# A helical minibinder against thioredoxin from Tritrichomonadida

The starting design is a 63-residue minibinder that rests two helices against its target, thioredoxin from Tritrichomonadida.

Target sequence: MSASNILVFKGDKEALTQQVISAGGLVVVDFHASWCPSCRKLAQSLPKIANEYPNVLFLKSDVDEAKDLAAAFSISSIPHCKFFKVGDDKQLNELGSVTGANNTQIYQKLKDFA

Starting binder sequence: ESLREYYRRVAKRGGEVGATPEEDEVLIRVDEVAFKDAPSPEEAEAARRALRVVEEALERRAQ

A model of the two together, with the target as the first chain:
């Protein structure tokens, strides 16, 4: 059903930066909404993906609840996954993104960046 | 009501009521038609019929 490395995230960009610093590794943000059928489809597969990558933190951000975060990253299509680490300067480093419920591309990014 | 508006309304209702995986697959295919460049009239009509089927199923369960 769910995995221990998937969390609901309601913060803004500054809170995201602190979360990624605390995680110390790859963080994936799944931008989604409850009205989105493709988002529901991705939600069904995400626990399996997350269990295969237990050292990656997956954050679910509802674009209707966390509008500031969606705006900060100019999210115009969902589901949308963004892949982050922090650099030595403690700034978010966006490594890549996947648009749509595309598990193949999500696995490819995980292999590249995890 | 345009196809895009109708799709969005039914998809939202699906989140509220709890669309089945089969209903979500239908909605995903309608999305592909509604937001592509220049869907044919036949594609648009088929998409509207599919939306009506999903909508009616959702409303039966919501009662």
């Amino acid at each position: 059903m769910s995995a221990s490395n998937i969390l609901v995230f309601k913060g803004d960009k500054e809170a995201l930066t602190q979360q990624v610093i605390s995680a110390g590794g790859l963080v994936v943000v799944d931008f989604h909404a409850s009205w989105c059928p493709s988002c529901r489809k991705l939600a069904q597969s995400l626990p399996k993906i997350a269990n295969e990558y237990p050292n990656v933190l997956f954050l679910k951000s509802d674009v209707d609840e966390a509008k500031d975060l969606a705006a900060a990253f100019s999210i115009s299509s969902i589901p949308h996954c963004k892949f982050f680490k922090v650099g030595d300067d403690k700034q978010l480093n966006e490594l890549g993104s996947v648009t749509g419920a595309n598990n193949t591309q999500i696995y490819q990014k995980l292999k590249d960046f995890a | 009501e345009s196809l895009r508006e109708y799709y969005r309304r039914v998809a939202k209702r699906g989140g509220e009521v709890g669309a089945t995986p089969e209903e979500d697959e239908v909605l995903i295919r309608v999305d592909e038609v509604a937001f592509k460049d220049a869907p044919s009239p036949e594609e648009a009509e088929a998409a509207r019929r599919a939306l009506r089927v999903v909508e009616e199923a959702l409303e039966r369960r919501a009662q």

On the binder's first helix, Ala11 meets the target's Pro37 and Lys12 lies against the target's Trp35. On its second helix, Asp24, Leu27 and Ile28 gather around Pro37, with Ile28 also reaching the target's Ser38 and Lys41. The binder's Asp24 and Glu25 form salt bridges with the target's Arg40 and Lys41, respectively.

All structures and outcomes here are computed predictions, untested by experiment. Each mutant carries replacements in the binder and is compared with the baseline, the best design up to that point.

## Y7W/G15Y

Q: Is Y7W/G15Y predicted to strengthen the binder's hold on the target?

A: Yes, predicted binding is stronger, and this mutant becomes the baseline. Both replacements are in the first helix. Tyr7 only grazes the target's Pro37, whereas Trp7 rests against it. Gly15 hardly reaches the target's Ser34 and Arg40, while Tyr15 lies against its Ser34 and Trp35 and hydrogen-bonds to Ser34.

The binder also shifts. Its Arg8 and Ala11 meet Trp35, and Arg8 hydrogen-bonds to the backbone of the target's Ser76, while Glu25 loses its salt bridge and Ile28 leaves Ser38. The larger rings probably cover more of the target, but neither replacement can be credited alone.

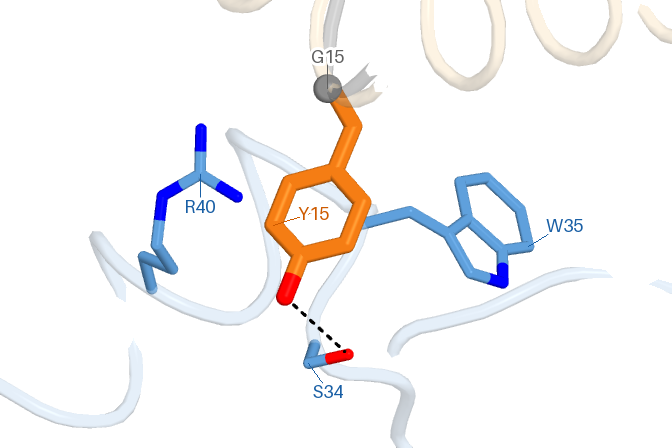
G15Y near the target's Ser34, Trp35 and Arg40, with the old binder laid onto the new pose, the old residue gray, the new one orange and target residues blue. Each close-up shows one of several predicted models, with close polar atoms joined by dashes; some don't hold up in repeat predictions, and the text doesn't count them.

## R8L

Q: True or false: R8L would outperform the baseline in predicted binding.

A: False, it is predicted to underperform by a wide margin. Leu8 keeps arginine's contact with the target's Trp35 but cannot hydrogen-bond to the Ser76 backbone. That loss need not be the cause, as a nonpolar side chain may simply suit this spot poorly.

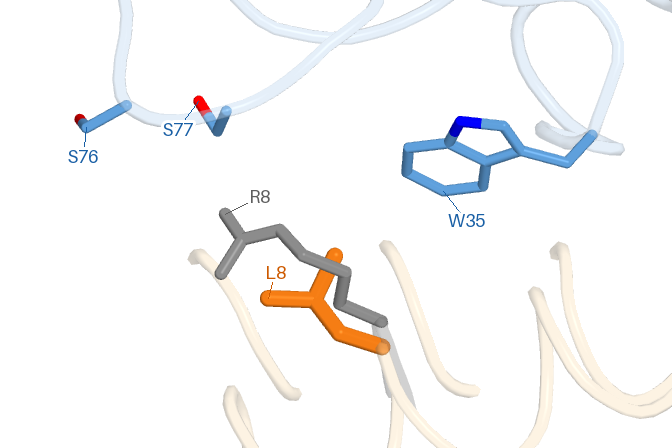
R8L beside the target's Trp35, Ser76 and Ser77.

## Y15L

Q: Is Y15L predicted to be affinity-enhancing, affinity-reducing or affinity-neutral?

A: Strongly affinity-reducing in the prediction. Tyr15 lies against the target's Ser34 and Trp35, but with leucine the binder cannot be placed reliably. A shorter, branched side chain may be a poor substitute for a flat ring on this loop.

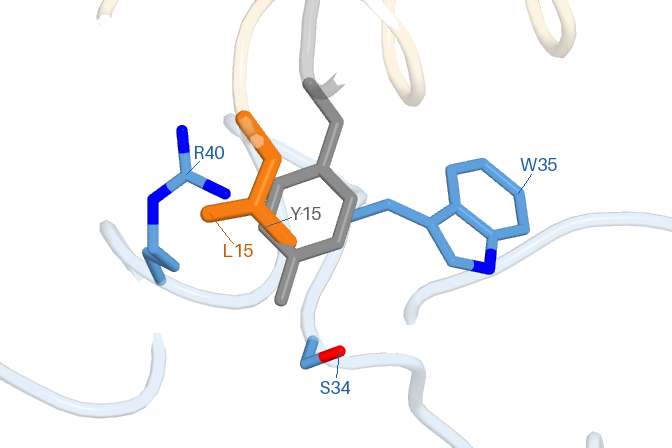
Y15L near the target's Ser34, Trp35 and Arg40.

## I28E

Q: Could you tell me whether I28E is expected to make this a weaker binder?

A: Yes, it is expected to be much weaker. Ile28, in the second helix, touches the target's Pro37 and Lys41. Glu28 still meets Pro37 and forms a salt bridge with Lys41, but the charge pair apparently cannot make up for the lost hydrophobic bulk.

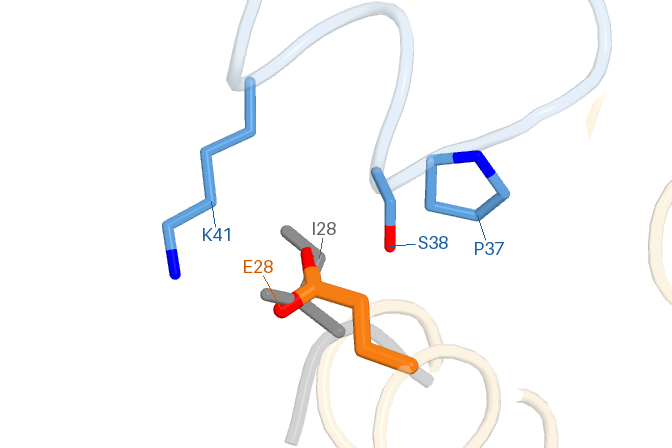
I28E beside the target's Pro37, Ser38 and Lys41.

## Y15F/F35M

Q: Does Y15F/F35M tighten the binder's modelled grip?

A: Yes, modelled binding strengthens, and both replacements enter the baseline. Phe15 stays against the target's Ser34 and Trp35 without tyrosine's hydrogen bond, suggesting that the ring matters more than the hydroxyl. In the binder's second helix, Phe35 touches the target's Ser77 and Thr99, while the more flexible Met35 settles against Thr99 and Gly100. Either replacement could be responsible for the gain.

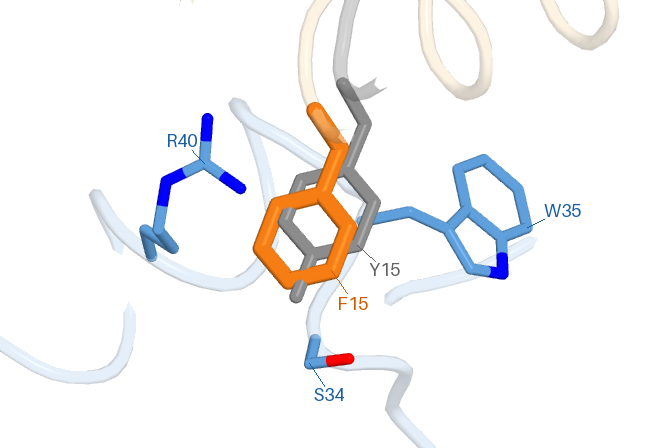
Y15F near the target's Ser34, Trp35 and Arg40.

## F15W

Q: True or false: F15W is expected to bind better than the baseline.

A: True, it is expected to bind better, and Trp15 is carried forward. It keeps phenylalanine's contacts with the target's Ser34 and Trp35 and also reaches Arg40. The broader ring plausibly helps by covering more of this patch.

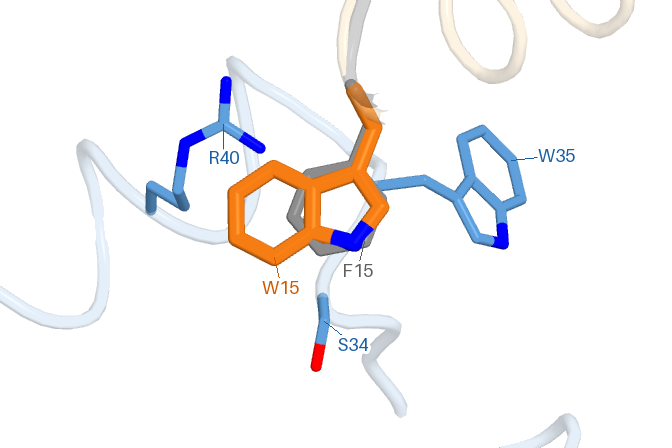
F15W beside the target's Ser34, Trp35 and Arg40.

## I28E/M35F

Q: How would you categorise the predicted effect of I28E/M35F on affinity?

A: Predicted affinity falls sharply. The baseline's Ile28 meets the target's Pro37 and Lys41, and its Met35 meets Thr99 and Gly100, but the mutant has no dependable bound arrangement. Glu28 is the likelier cause, since it has already fared badly alone and earlier baselines accommodate Phe35.

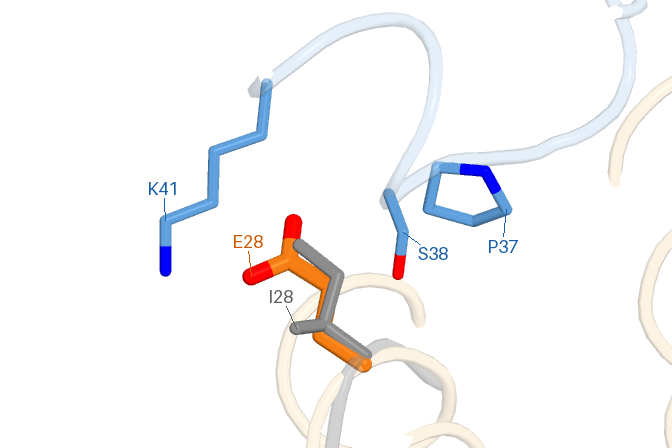
I28E near the target's Pro37, Ser38 and Lys41.

## A11L/D24S

Q: I wonder, does A11L/D24S weaken predicted binding?

A: Yes, predicted binding is far weaker, and the binder's position becomes uncertain. Ala11 sits against the target's Trp35, where leucine may be too bulky. Asp24 touches the target's Pro37 and pairs with Arg40, a salt bridge that serine cannot make. The two effects cannot be separated here.

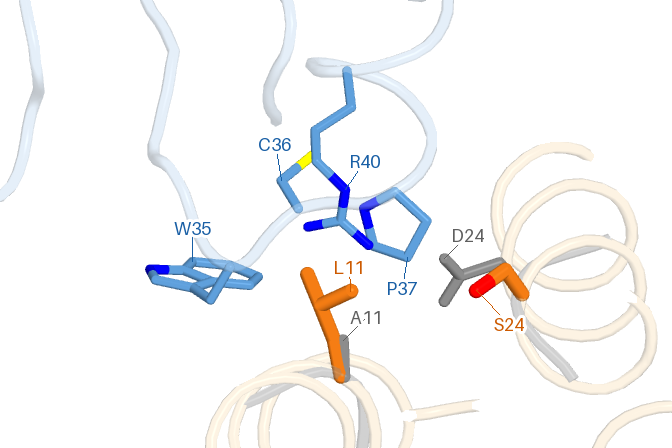
A11L/D24S laid onto the baseline's pose, near the target's Trp35, Cys36, Pro37 and Arg40.

## D24S/D31S

Q: Is D24S/D31S expected to strengthen the hold on the target?

A: No, the expected hold is much weaker, with no reliable placement. These replacements remove negative charge from the second helix, where Asp24 pairs with the target's Arg40 and Asp31 hydrogen-bonds to its Ser38. D24S is shared with the previous mutant, which casts suspicion on the lost salt bridge without isolating it.

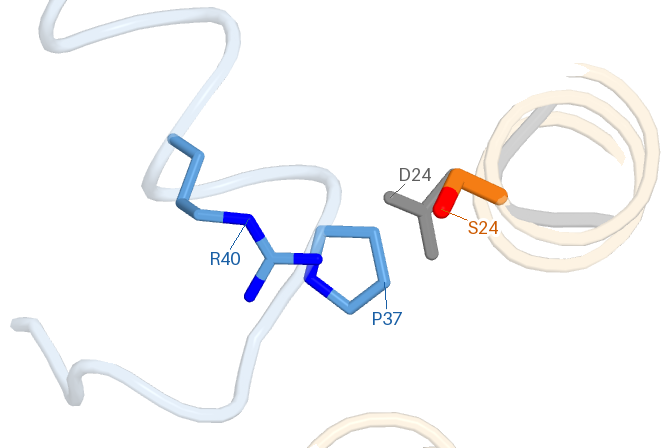
D24S laid onto the baseline's pose, near the target's Pro37 and Arg40.

## W15R

Q: True or false: W15R would beat the baseline in modelled binding.

A: False, its modelled binding falls far short. Arg15 still touches the target's Trp35, but it loses tryptophan's snug contact with Ser34 and Arg40 and brings a positive charge close to Arg40. Repulsion and the missing ring probably both contribute.

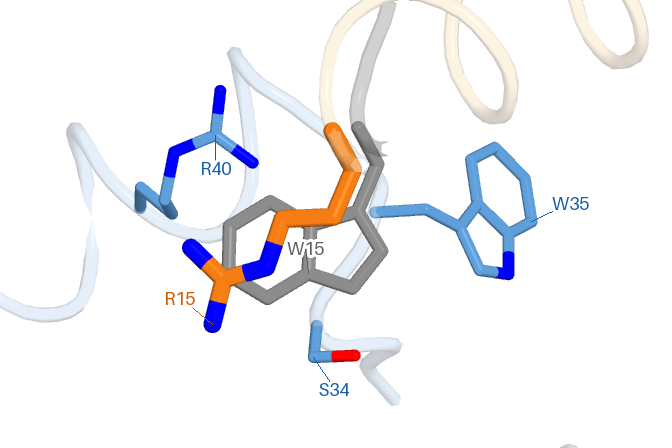
W15R beside the target's Ser34, Trp35 and Arg40.

## W15Y/D31S

Q: Does the prediction class W15Y/D31S as affinity-enhancing, affinity-reducing or affinity-neutral?

A: It is predicted to be affinity-reducing. Tyr15 keeps the target's Ser34 and Trp35 but no longer reaches Arg40, while Ser31 preserves aspartate's hydrogen bond to the target's Ser38. The binder's Trp7 and Met35 gain contacts with the target's Cys36 and Ser77, respectively. The smaller ring may explain the decline, though the lost charge at binder position 31 could also matter.

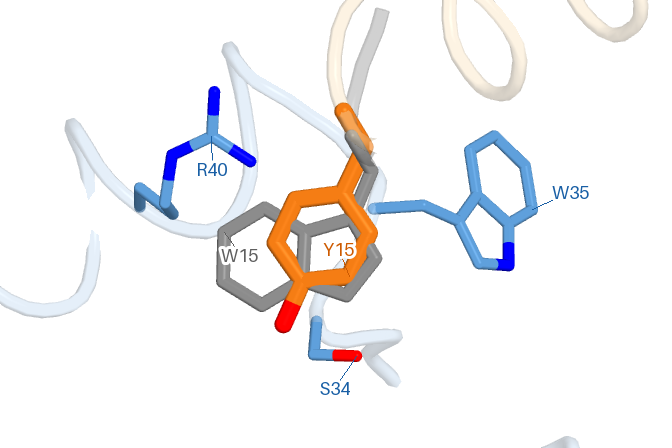
W15Y near the target's Ser34, Trp35 and Arg40.

## L27V/I28V

Q: Might you tell me if L27V/I28V makes a weaker binder in the prediction?

A: Yes, the predicted binding is far weaker. Both valines still touch the target's Pro37, but Val28 falls short of Lys41, and the binder's Met35 trades the target's Gly100 for Ser77. Shortening both side chains probably loosens the fit around the proline.

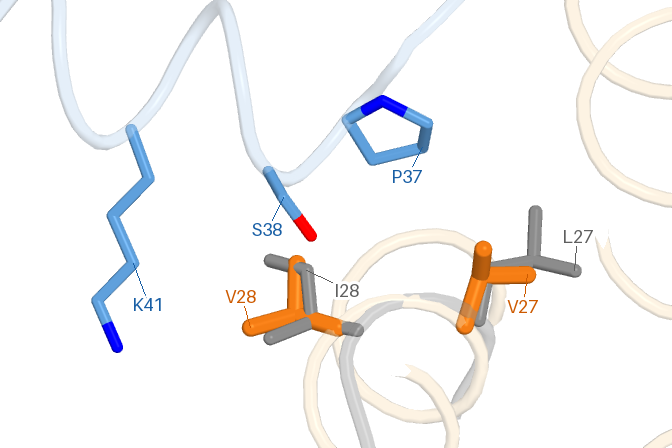
L27V/I28V beside the target's Pro37, Ser38 and Lys41.

## D31W

Q: Does D31W improve the computed hold on the target?

A: No, computed binding is much weaker, and no trustworthy complex emerges. Asp31 hydrogen-bonds to the target's Ser38, a role that a small serine can also fill. Tryptophan is probably too large for this space.

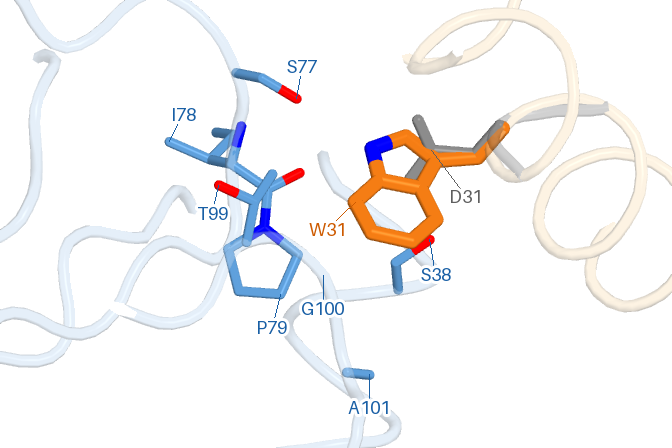
D31W laid onto the baseline's pose, among target residues including Ser38, Ile78, Thr99 and Gly100.

## L27D

Q: True or false: L27D is predicted to outperform the baseline.

A: False, it is predicted to do far worse, and where it would sit is unclear. Leu27 rests against the target's nonpolar Pro37. Aspartate is shorter and charged, so it likely gives up hydrophobic contact and is costly to shield from water.

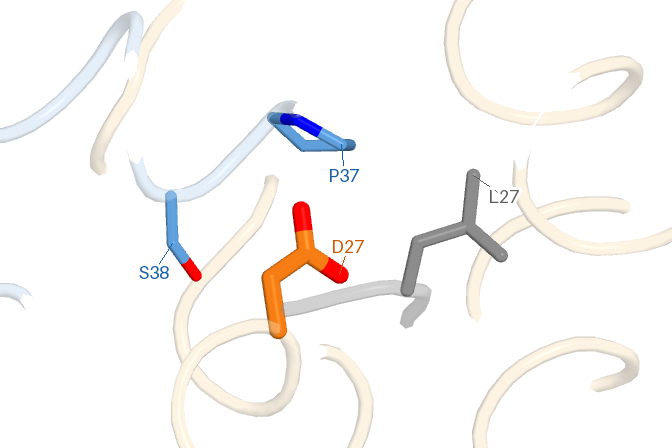
L27D near the target's Pro37 and Ser38.

## K12E/W15R

Q: Which category fits the modelled effect of K12E/W15R on affinity?

A: It is modelled as strongly affinity-reducing, without a credible bound position. In the baseline, Lys12 lies along the target's Trp35, and Trp15 covers Ser34, Trp35 and Arg40. Since W15R is damaging alone, this mutant says little about the charge reversal at binder position 12.

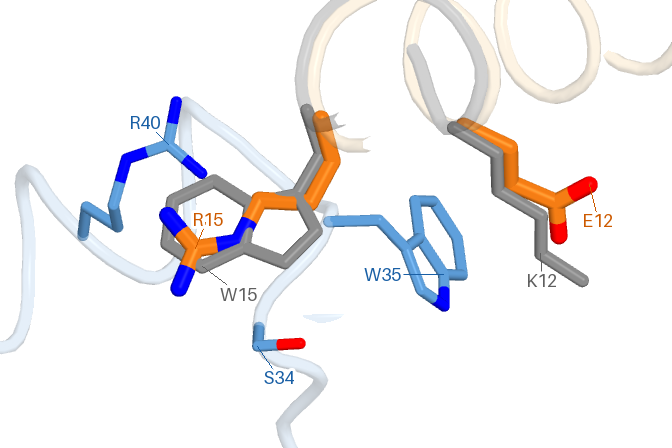
K12E/W15R near the target's Ser34, Trp35 and Arg40.

## W15Y/D24R

Q: I was wondering whether W15Y/D24R is predicted to weaken binding.

A: Yes, predicted binding weakens greatly, and the binder cannot be positioned with confidence. Both Trp15 and Asp24 contact the target's Arg40 in the baseline. Other designs accommodate Tyr15, so the likelier problem is Arg24, which would exchange a salt bridge for repulsion.

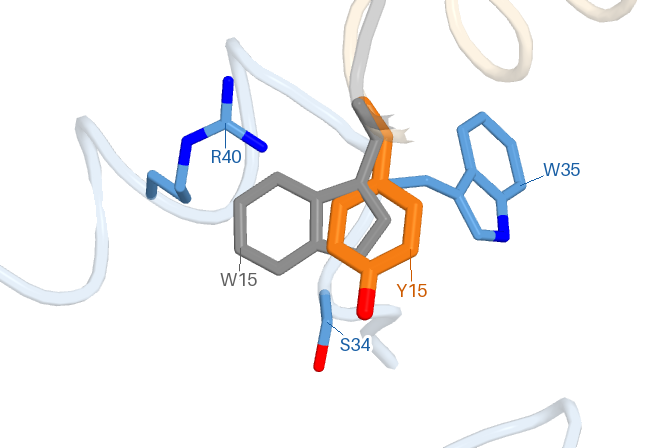
W15Y laid onto the baseline's pose, near the target's Ser34, Trp35 and Arg40.

## R8E

Q: Does R8E strengthen predicted binding?

A: No, predicted binding stays roughly where it was, and the baseline keeps Arg8. Glu8 retains the contact with the target's Trp35 and loses the hydrogen bond to the Ser76 backbone, so that bond appears dispensable. Leu8 has the same contacts in an earlier baseline yet fares far worse. A preference for polar side chains is possible, but the contacts do not explain the difference.

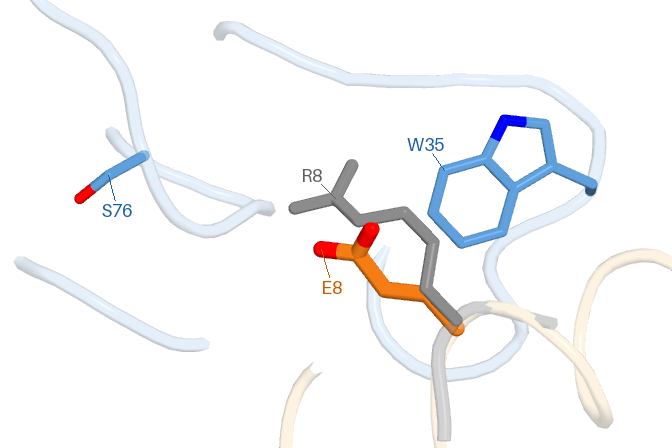
R8E beside the target's Trp35 and Ser76.

## L27I

Q: True or false: L27I would surpass the baseline in computed binding.

A: False, its computed binding is far poorer. Ile27 touches the target's Pro37 just as leucine does, so the contacts offer no explanation. Like valine, isoleucine branches close to the backbone, which may suit the helix or the fit less well.

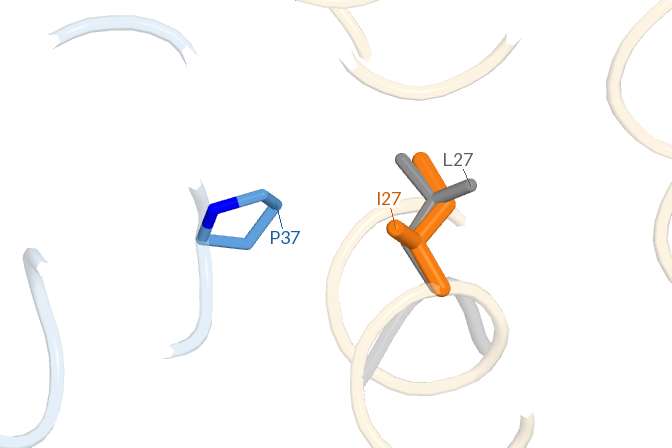
L27I beside the target's Pro37.

## The resulting design

The best design overall is the baseline reached with F15W. It differs from the start by Y7W/G15W/F35M and is predicted to bind far better, with a confidently modelled interface.

Final binder sequence: ESLREYWRRVAKRGWEVGATPEEDEVLIRVDEVAMKDAPSPEEAEAARRALRVVEEALERRAQ

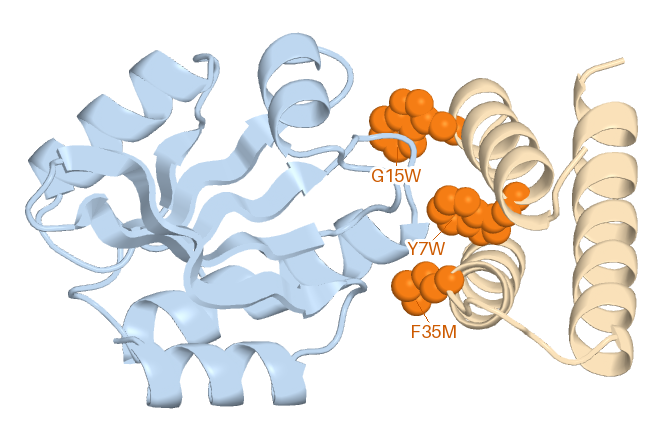
The whole final complex, with the target pale blue, the binder pale orange and the side chains that differ from the start as orange spheres.

## What this target wants from a binder

The predictions favor a first helix that surrounds the target's Trp35, using the binder's Trp7, Arg8, Ala11, Lys12 and Trp15. Position 15 does best with an aromatic ring, especially tryptophan, which also reaches the target's Ser34 and Arg40. Position 8 accepts arginine or glutamate, and a small residue at position 11 seems prudent, though it is never tested alone.

On the second helix, they favor the hydrophobic Leu27 and Ile28 against the target's Pro37, and a small polar residue such as Asp31 facing its Ser38. Asp24 opposite the target's Arg40 and Met35 against its Thr99 and Gly100 also appear useful, although that evidence comes from paired replacements.

The predictions argue against positive charge near the target's Arg40, and against acidic or shortened side chains at binder positions 27 and 28. They also disfavor leucine at positions 8 and 15, tryptophan at 31, and even a change as modest as isoleucine for Leu27.